The site on this prolyl aminopeptidase posed a mixed chemical problem. Its strands presented nonpolar side chains alongside backbone groups that needed hydrogen-bond partners, while the neighboring helices and loops carried both positive and negative charges.

Target sequence: MQTDSGWVDVPHARIYWEATGNPDGFPVLYLHGGPGSSLGQGGYRKRHDPRRFLTVGLDQRGCGRSTPAAYEDLDHLHDNTTQTLVQDIEAVRKHLGIEQCIVTGAS

Starting minibinder, 81 residues: SFFEELRRLGYEVARSIAEALAARMPAELGAEVYRVESLSDLEGLPEEIRDPVRLALEAVLAAGEDYAFIDVVHRRRRRRN

This is the structural model for those sequences.
Amino acid sequence: MQTDSGWVDVPHARIYWEATGNPDGFPVLYLHGGPGSSLGQGGYRKRHDPRRFLTVGLDQRGCGRSTPAAYEDLDHLHDNTTQTLVQDIEAVRKHLGIEQCIVTGAS
Amino acid sequence: SFFEELRRLGYEVARSIAEALAARMPAELGAEVYRVESLSDLEGLPEEIRDPVRLALEAVLAAGEDYAFIDVVHRRRRRRN
């Protein structure tokens, strides 16, 4: 089982991602809950068998290890829209070369 | 309640991602989106992704969380003629 991580540059932010499990496994994209949440201590990583899946999480913009934190860039607070979030996630997906996936989430 | 709103928001975001991925596929990969909420939904999936989706769904159901969801974006393989 392997864990890899990094950041992807997007307009006005750097989005933190981490990938755990089998690099050749079926990709699962985990979405943490809304504002004030994050990937936290990574409990989501244990949901799927790491031998069969590549489980990917990201800290949504303004959250967790993504930068800037929401309080650090008040001029771009309006960027936290669903459409902007989709674009951020697409950037991570493309960076990792993911062409098909399961999308899952929890509160 | 606050937790109910967070769950709805997470669902809406995942849906939007799946739809955005599918919308980009004619330009890049060609994709289909499948919503899977129960084991009976597996019958509608392409055979080649049915097993991994079944395993993921079983794991979600076994977790016993207040909610969980699976949307599947599948790249349709193109044939050369």

All structures and binding outcomes reported here came from computation, not from experiment. Each candidate was made from the best design so far, the template, and compared with it.

## Candidate 1: positions 29 and 56

Binder Leu29 was swapped to Phe and Ala56 to Leu. Leu29, in helix 1, had no stable target contact, and Ala56, in helix 3, rested against target Phe53. The sequence containing both swaps was predicted to bind far more loosely and was set aside. Phe29 found no partner, while Leu56 reached target Val28, His48, Phe53 and Ile102. Binder Tyr67 left target Ser107, but the contacts did not explain so large a decline.

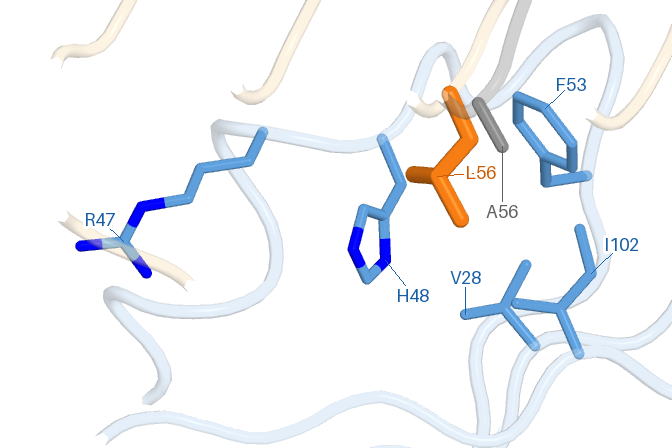
Binder Ala56 to Leu near target Val28, His48, Phe53 and Ile102, with the old side chain gray, the new one orange and target residues blue. Throughout, dashed lines are the polar contacts of just the one model drawn; the description keeps to bonds found in a majority of the models.

## Candidate 2: positions 59 and 71

Binder Ala59 was changed to Ser and Asp71 to Glu. Ala59, in helix 3, grazed target Arg47 and His48, and Asp71, in strand 2, paired backbones with target Val103. The swaps made the binder no better or worse in the prediction, and the template stood. Ser59 hydrogen-bonded to the backbone of target Arg47, but Glu71 lost the strand pairing, so gain and loss may have canceled.

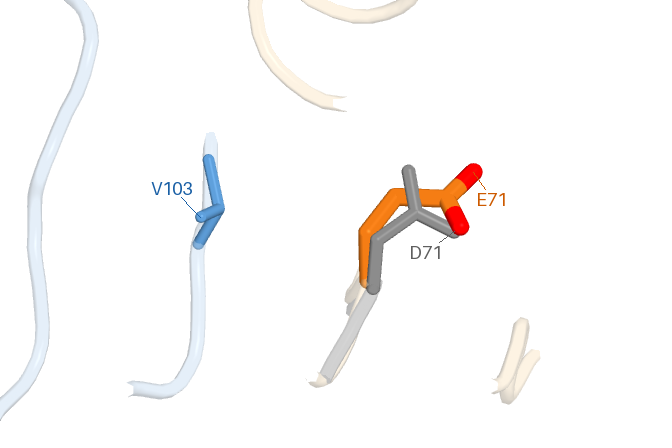
Binder Asp71 to Glu beside target Val103.

## Candidate 3: positions 28 and 75

The swaps were binder Glu28 to Asp and Arg75 to Ser. Glu28, in helix 1, had no lasting target contact, while Arg75, in the loop after strand 2, formed a salt bridge with target Glu99. Following the swaps, predicted binding was essentially unaltered, and neither was kept. Asp28 remained free and Ser75 only skimmed target Glu99 and Gln100, suggesting that this template could spare the salt bridge.

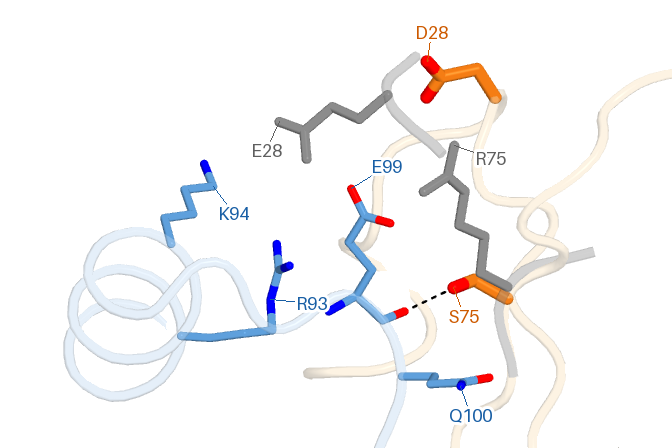
Binder Arg75 to Ser and Glu28 to Asp, with target Arg93, Lys94, Glu99 and Gln100.

## Candidate 4: position 68

Binder Ala68, a strand 2 residue in faint contact with target Gly105, was swapped to Leu. The variant was expected to retain the template's affinity and was not adopted. Leu68 settled against target Ala106, but binder Tyr67 lost that same partner, and Phe69 lost its backbone hydrogen bond to target Thr104. The added bulk seemed mainly to redistribute contacts.

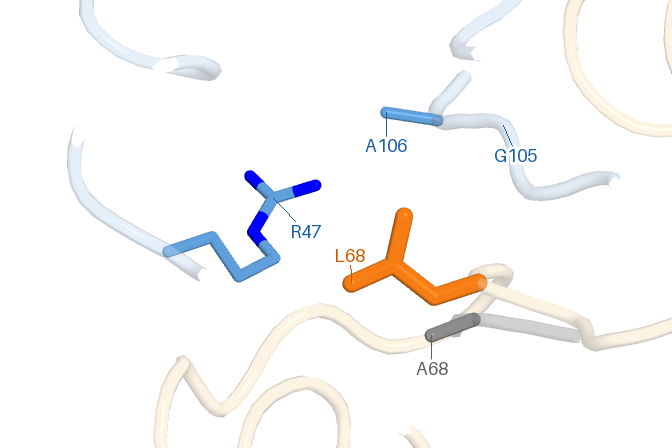
Binder Ala68 to Leu near target Arg47, Gly105 and Ala106.

## Candidate 5: positions 17 and 70

Binder Ile17 was replaced by Phe and Ile70 by Leu. Ile17, in helix 1, lay against target Leu31, Val86 and Ile89, and Ile70, in strand 2, against target Ile102. The pair was likely a wash for modelled binding, so the template stayed. Phe17 spread across target Leu29, Val86, Ile89, Glu90, Arg93 and Val103, and Leu70 added target Thr104. Binder Leu21 lost target Glu90, however, so the ring may partly have displaced existing packing.

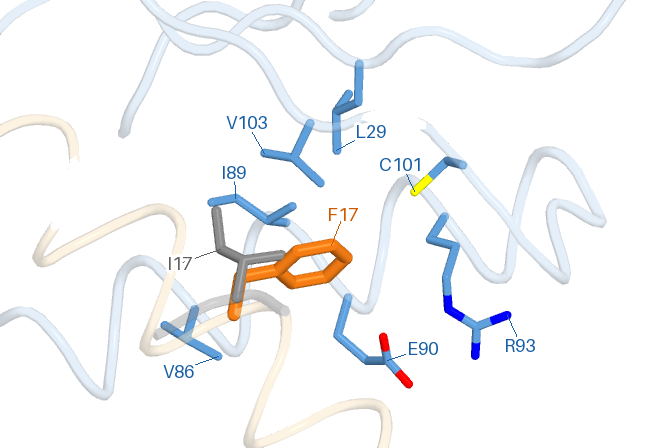
Binder Ile17 to Phe among target Leu29, Val86, Ile89, Glu90, Arg93 and Val103.

## Candidate 6: positions 29 and 56

Binder Leu29, which had no regular partner, was changed to Tyr, and Ala56, next to target Phe53, to Phe. With these swaps, the binder ranked alongside the template in predicted binding and did not replace it. Tyr29 met target Lys94, and Phe56 covered target Val28, His48, Phe53, Ile102 and Thr104. Since a ring was tolerated here, size at position 56 alone seemed unlikely to explain candidate 1.

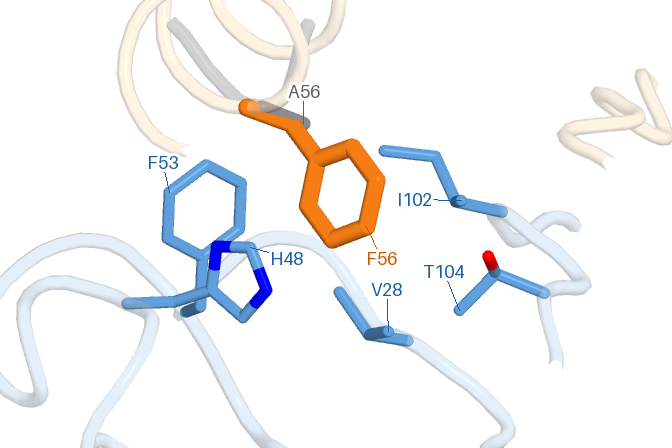
Binder Ala56 to Phe with target Val28, His48, Phe53, Ile102 and Thr104.

## Candidate 7: position 56

Binder Ala56, whose methyl group touched target Phe53, was swapped to Val alone. This sequence was predicted to bind more tightly and became the template. Val56 kept target Phe53 and added His48 and Ile102, although binder Phe69 lost its hydrogen bond to target Thr104. The compact, branched side chain probably filled this largely nonpolar patch better than Ala. Leu and Phe had reached further, but their accompanying swaps prevented a direct comparison.

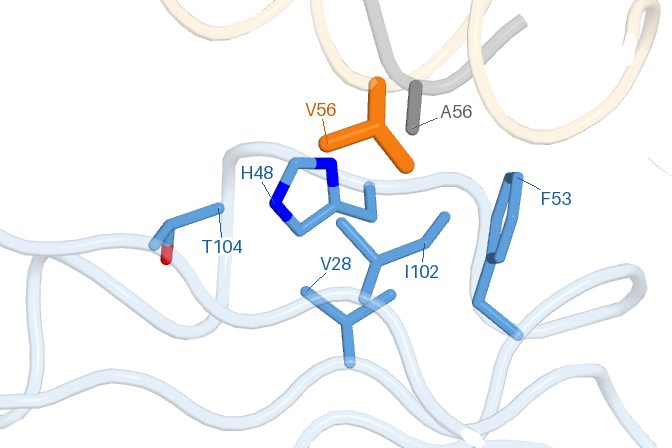
Binder Ala56 to Val with target Val28, His48, Phe53, Ile102 and Thr104.

## Candidate 8: position 71

Binder Asp71, hydrogen-bonded through its backbone to target Val103, was changed to Gly. The swap left the binder about as good in the prediction and was not retained. Gly71 preserved the pairing, which suggested that the carboxylate was dispensable. The binder also shifted, bringing its Phe3, Leu6 and Leu9 to target Ser107, Ala106 and Thr82, respectively, while its Ile17 left target Leu31.

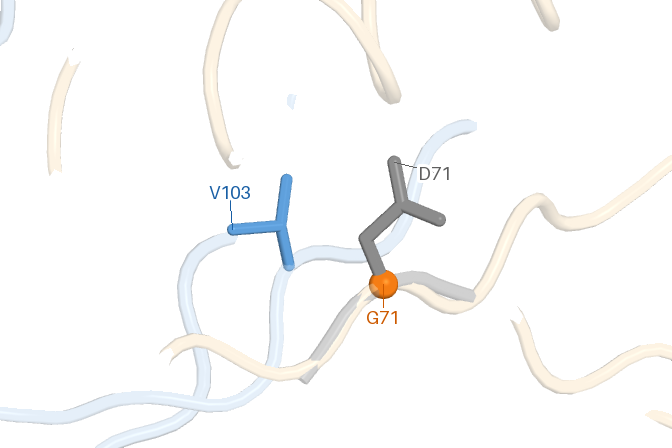
Binder Asp71 to Gly beside target Val103.

## Candidate 9: position 69

Binder Phe69, in strand 2, was swapped to Trp. It had lain along target Val103, Thr104 and Gly105 and paired backbones with Gly105. Following the swap, computed binding was reduced, and Phe was kept. Trp69 touched only target Gly105, without the hydrogen bond. The larger indole probably could not sit in this space while the two strands stayed paired.

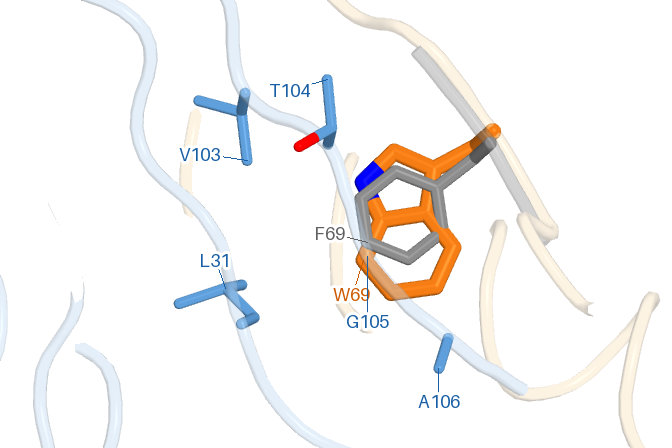
Binder Phe69 to Trp near target Leu31, Val103, Thr104, Gly105 and Ala106.

## Candidate 10: positions 14 and 17

Binder Ala14 and Ile17, both in helix 1, were each changed to Asn. Ala14 had grazed target Leu31 and His32, and Ile17 had rested on target Leu31 and Leu85. The variant was expected to lose affinity and was dropped. In a shifted pose, Asn14 brushed target Pro35, while Asn17 hydrogen-bonded to target Gln60 and kept Leu85 but not Leu31. Amides probably suited this leucine-lined surface poorly, though neither swap was isolated.

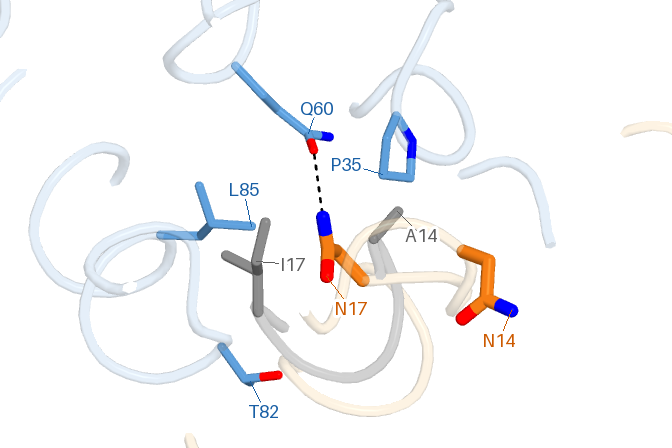
Binder Ile17 to Asn and Ala14 to Asn near target Pro35, Gln60, Thr82 and Leu85, with the old binder laid onto the new pose.

## Candidate 11: positions 55 and 75

The swaps were binder Leu55 to Lys and Arg75 to Tyr. Leu55, in helix 3, touched target Phe53, while Arg75 formed a salt bridge with target Glu99 and a backbone hydrogen bond to Gln100. The pair was likely a setback for predicted binding and was discarded. Lys55 kept target Phe53 but placed a positive charge near Arg52, and Tyr75 lost both polar links. Repulsion, the lost bonds or both could have been responsible.

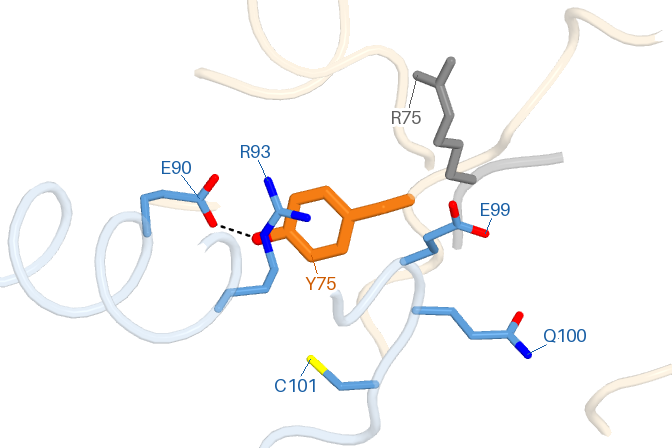
Binder Arg75 to Tyr near target Glu90, Arg93, Glu99, Gln100 and Cys101, with the old binder laid onto the new pose.

## Candidate 12: positions 66 and 75

Binder Asp66 was replaced by Gln and Arg75 by Ser. Asp66, in the loop before strand 2, skimmed target Ala106, and Arg75 held target Glu99 and Gln100. With both swaps, the binder ranked below the template in modelled binding and was set aside. Gln66 only grazed target Ser107, and Ser75 gave up the salt bridge and hydrogen bond. Because candidate 3 had tolerated Ser75, either Arg75 mattered more in this template or Gln66 carried the cost.

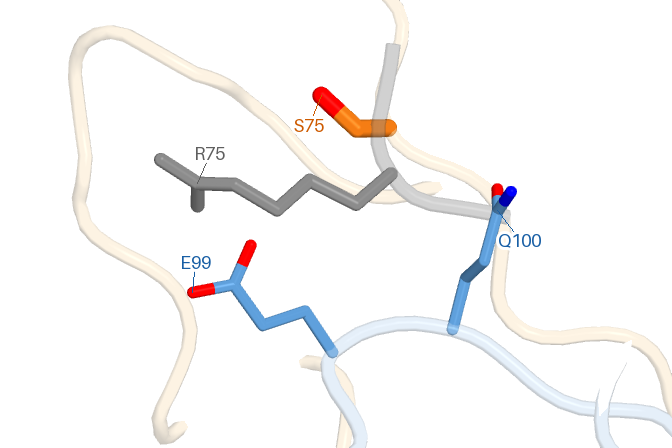
Binder Arg75 to Ser beside target Glu99 and Gln100.

## Candidate 13: positions 65 and 71

Binder Glu65 was swapped to Pro and Asp71 to Ile. Glu65, a loop residue, formed a salt bridge with target Arg47, and Asp71 paired backbones with target Val103. The resulting sequence was predicted to bind more tightly and became the template.

Pro65 traded the salt bridge for contact with target Ala106, and Ile71 kept the pairing. Binder Tyr67 gained a backbone pairing with target Ser107, Ala68 met target Ala106, and Phe69 regained its hydrogen bond to target Thr104. Proline stiffens loops and isoleucine favors strands, so either could have helped align this segment.

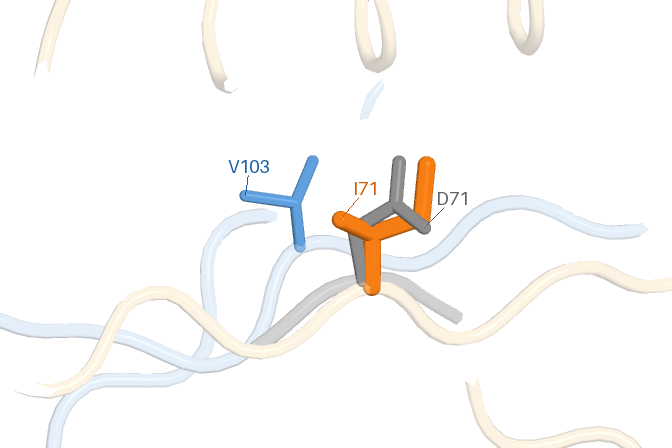
Binder Asp71 to Ile beside target Val103.

## Candidate 14: positions 13 and 74

Binder Val13 was changed to Arg and His74 to Tyr. Val13, in helix 1, touched target Gly34, and His74, in strand 2, hydrogen-bonded to target Gln100. The swaps made the binder better in the prediction, and both were carried forward. Arg13 lay against target Pro35 and hydrogen-bonded to Asn80, whereas Tyr74 only brushed target Gln100. Arginine's long chain and polar tip plausibly suited these target loops, although its effect was not separated from that of Tyr74.

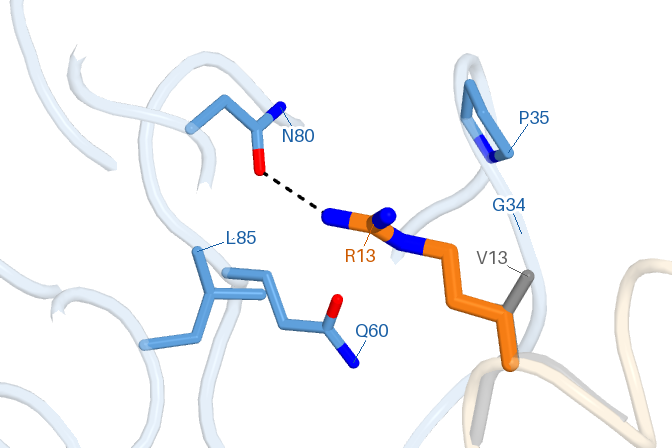
Binder Val13 to Arg among target Gly34, Pro35, Gln60, Asn80 and Leu85.

## Candidate 15: positions 17 and 66

Binder Ile17, now resting on target Leu85, was swapped to Leu, and Asp66, now without a stable partner, to Ala. Following these swaps, predicted binding was reduced, and the template stood. Leu17 added target Leu31, Val86 and Ile89, and Ala66 remained free. However, binder Phe69 lost target Leu31 and Ala68 lost target Ala106. Leu17 may have competed with the strand for space, or Asp66 may have supported the loop, a possibility also consistent with candidate 12.

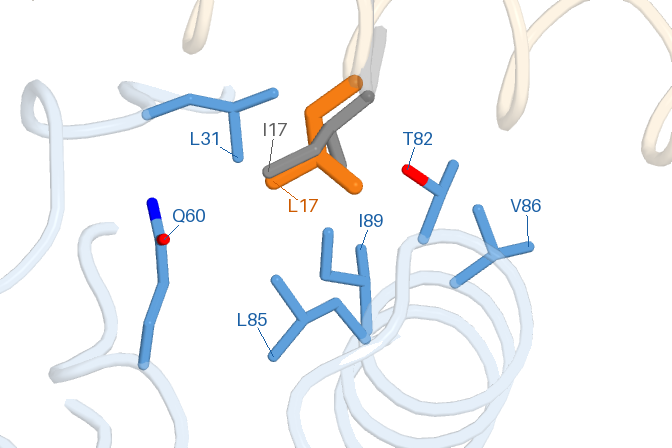
Binder Ile17 to Leu among target Leu31, Leu85, Val86 and Ile89.

## Candidate 16: positions 52 and 53

In helix 3, binder Pro52 was changed to Phe and Val53 to Met. Pro52 had touched target Phe26 and Phe53, and Val53 target Ile102. The variant was expected to lose affinity and was not kept. The larger residues reached only the same partners, while binder Ile49 left target Phe26 and Asp51 lost its salt bridge to target Arg52. Added bulk or the loss of proline may have unseated this end of the helix.

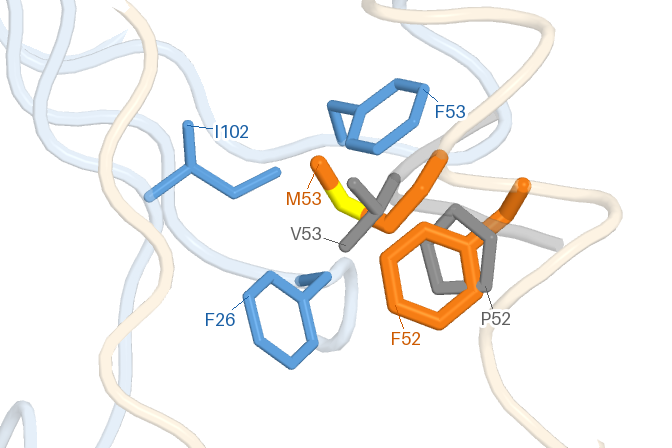
Binder Pro52 to Phe and Val53 to Met with target Phe26, Phe53 and Ile102.

## Candidate 17: positions 13 and 16

In helix 1, binder Arg13 was swapped to Asn and Ser16 to Tyr. Arg13 had engaged target Pro35 and Asn80, while Ser16 grazed target Thr82. The pair was likely a major setback for computed binding and was discarded. Asn13 held no lasting contact, and Tyr16 still only skimmed target Thr82. Farther off, binder Pro65 left target Ala106 and Tyr67 lost its pairing with target Ser107. Asn was probably too short to replace Arg, though Tyr16 may have contributed.

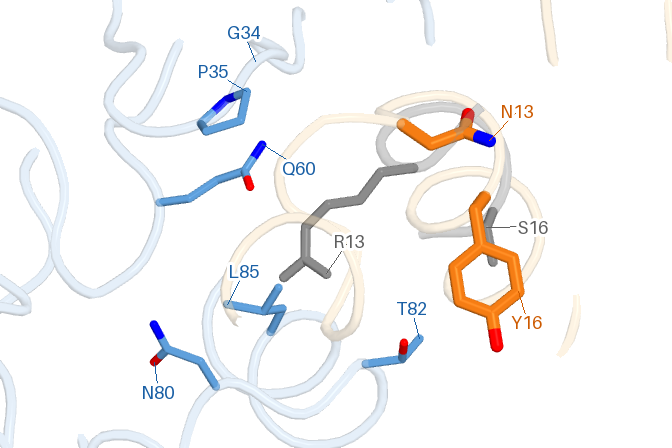
Binder Arg13 to Asn and Ser16 to Tyr near target Pro35, Asn80, Thr82 and Leu85.

## The resulting design

Candidate 14 was the best design overall, carrying Val13 to Arg, Ala56 to Val, Glu65 to Pro, Asp71 to Ile and His74 to Tyr. It was predicted to bind far better than the starting design, with a confidently modelled interface.

Final sequence: SFFEELRRLGYERARSIAEALAARMPAELGAEVYRVESLSDLEGLPEEIRDPVRLVLEAVLAAGPDYAFIIVVYRRRRRRN

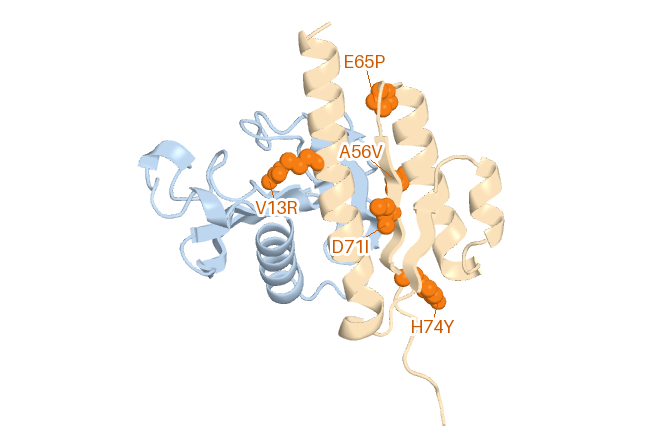
The whole final complex, with the target pale blue, the binder pale orange and side chains that differ from the start as orange spheres.

## What the predictions favored

The predictions favored a binder strand and adjoining loop that paired Tyr67, Phe69, Ile71 and Val73 with the backbone of target Ser107, Gly105, Val103 and Cys101, respectively. Phe suited position 69 better than Trp, and Pro65 with Ile71 was preferred to the original acidic pair.

In binder helix 3, they favored compact nonpolar residues facing target Phe26, His48, Phe53 and Ile102, most clearly Val56, alongside Pro52, Val53 and Leu55. In helix 1, they favored a long hydrogen-bond donor, Arg13, toward target Pro35 and Asn80, with Ile17 and Leu21 against the target's nonpolar helix face at Leu85, Val86 and Ile89. Binder Asp51 and Arg75 supplied complementary charges for target Arg52 and Glu99.

On the less certain evidence of paired swaps, the predictions argued against amides at binder positions 14 and 17, a positive charge near target Arg52, added bulk at binder positions 52 and 53, and replacing binder Arg13 or Asp66. Broader side-chain contact did not by itself improve predicted binding, particularly when neighboring contacts were lost.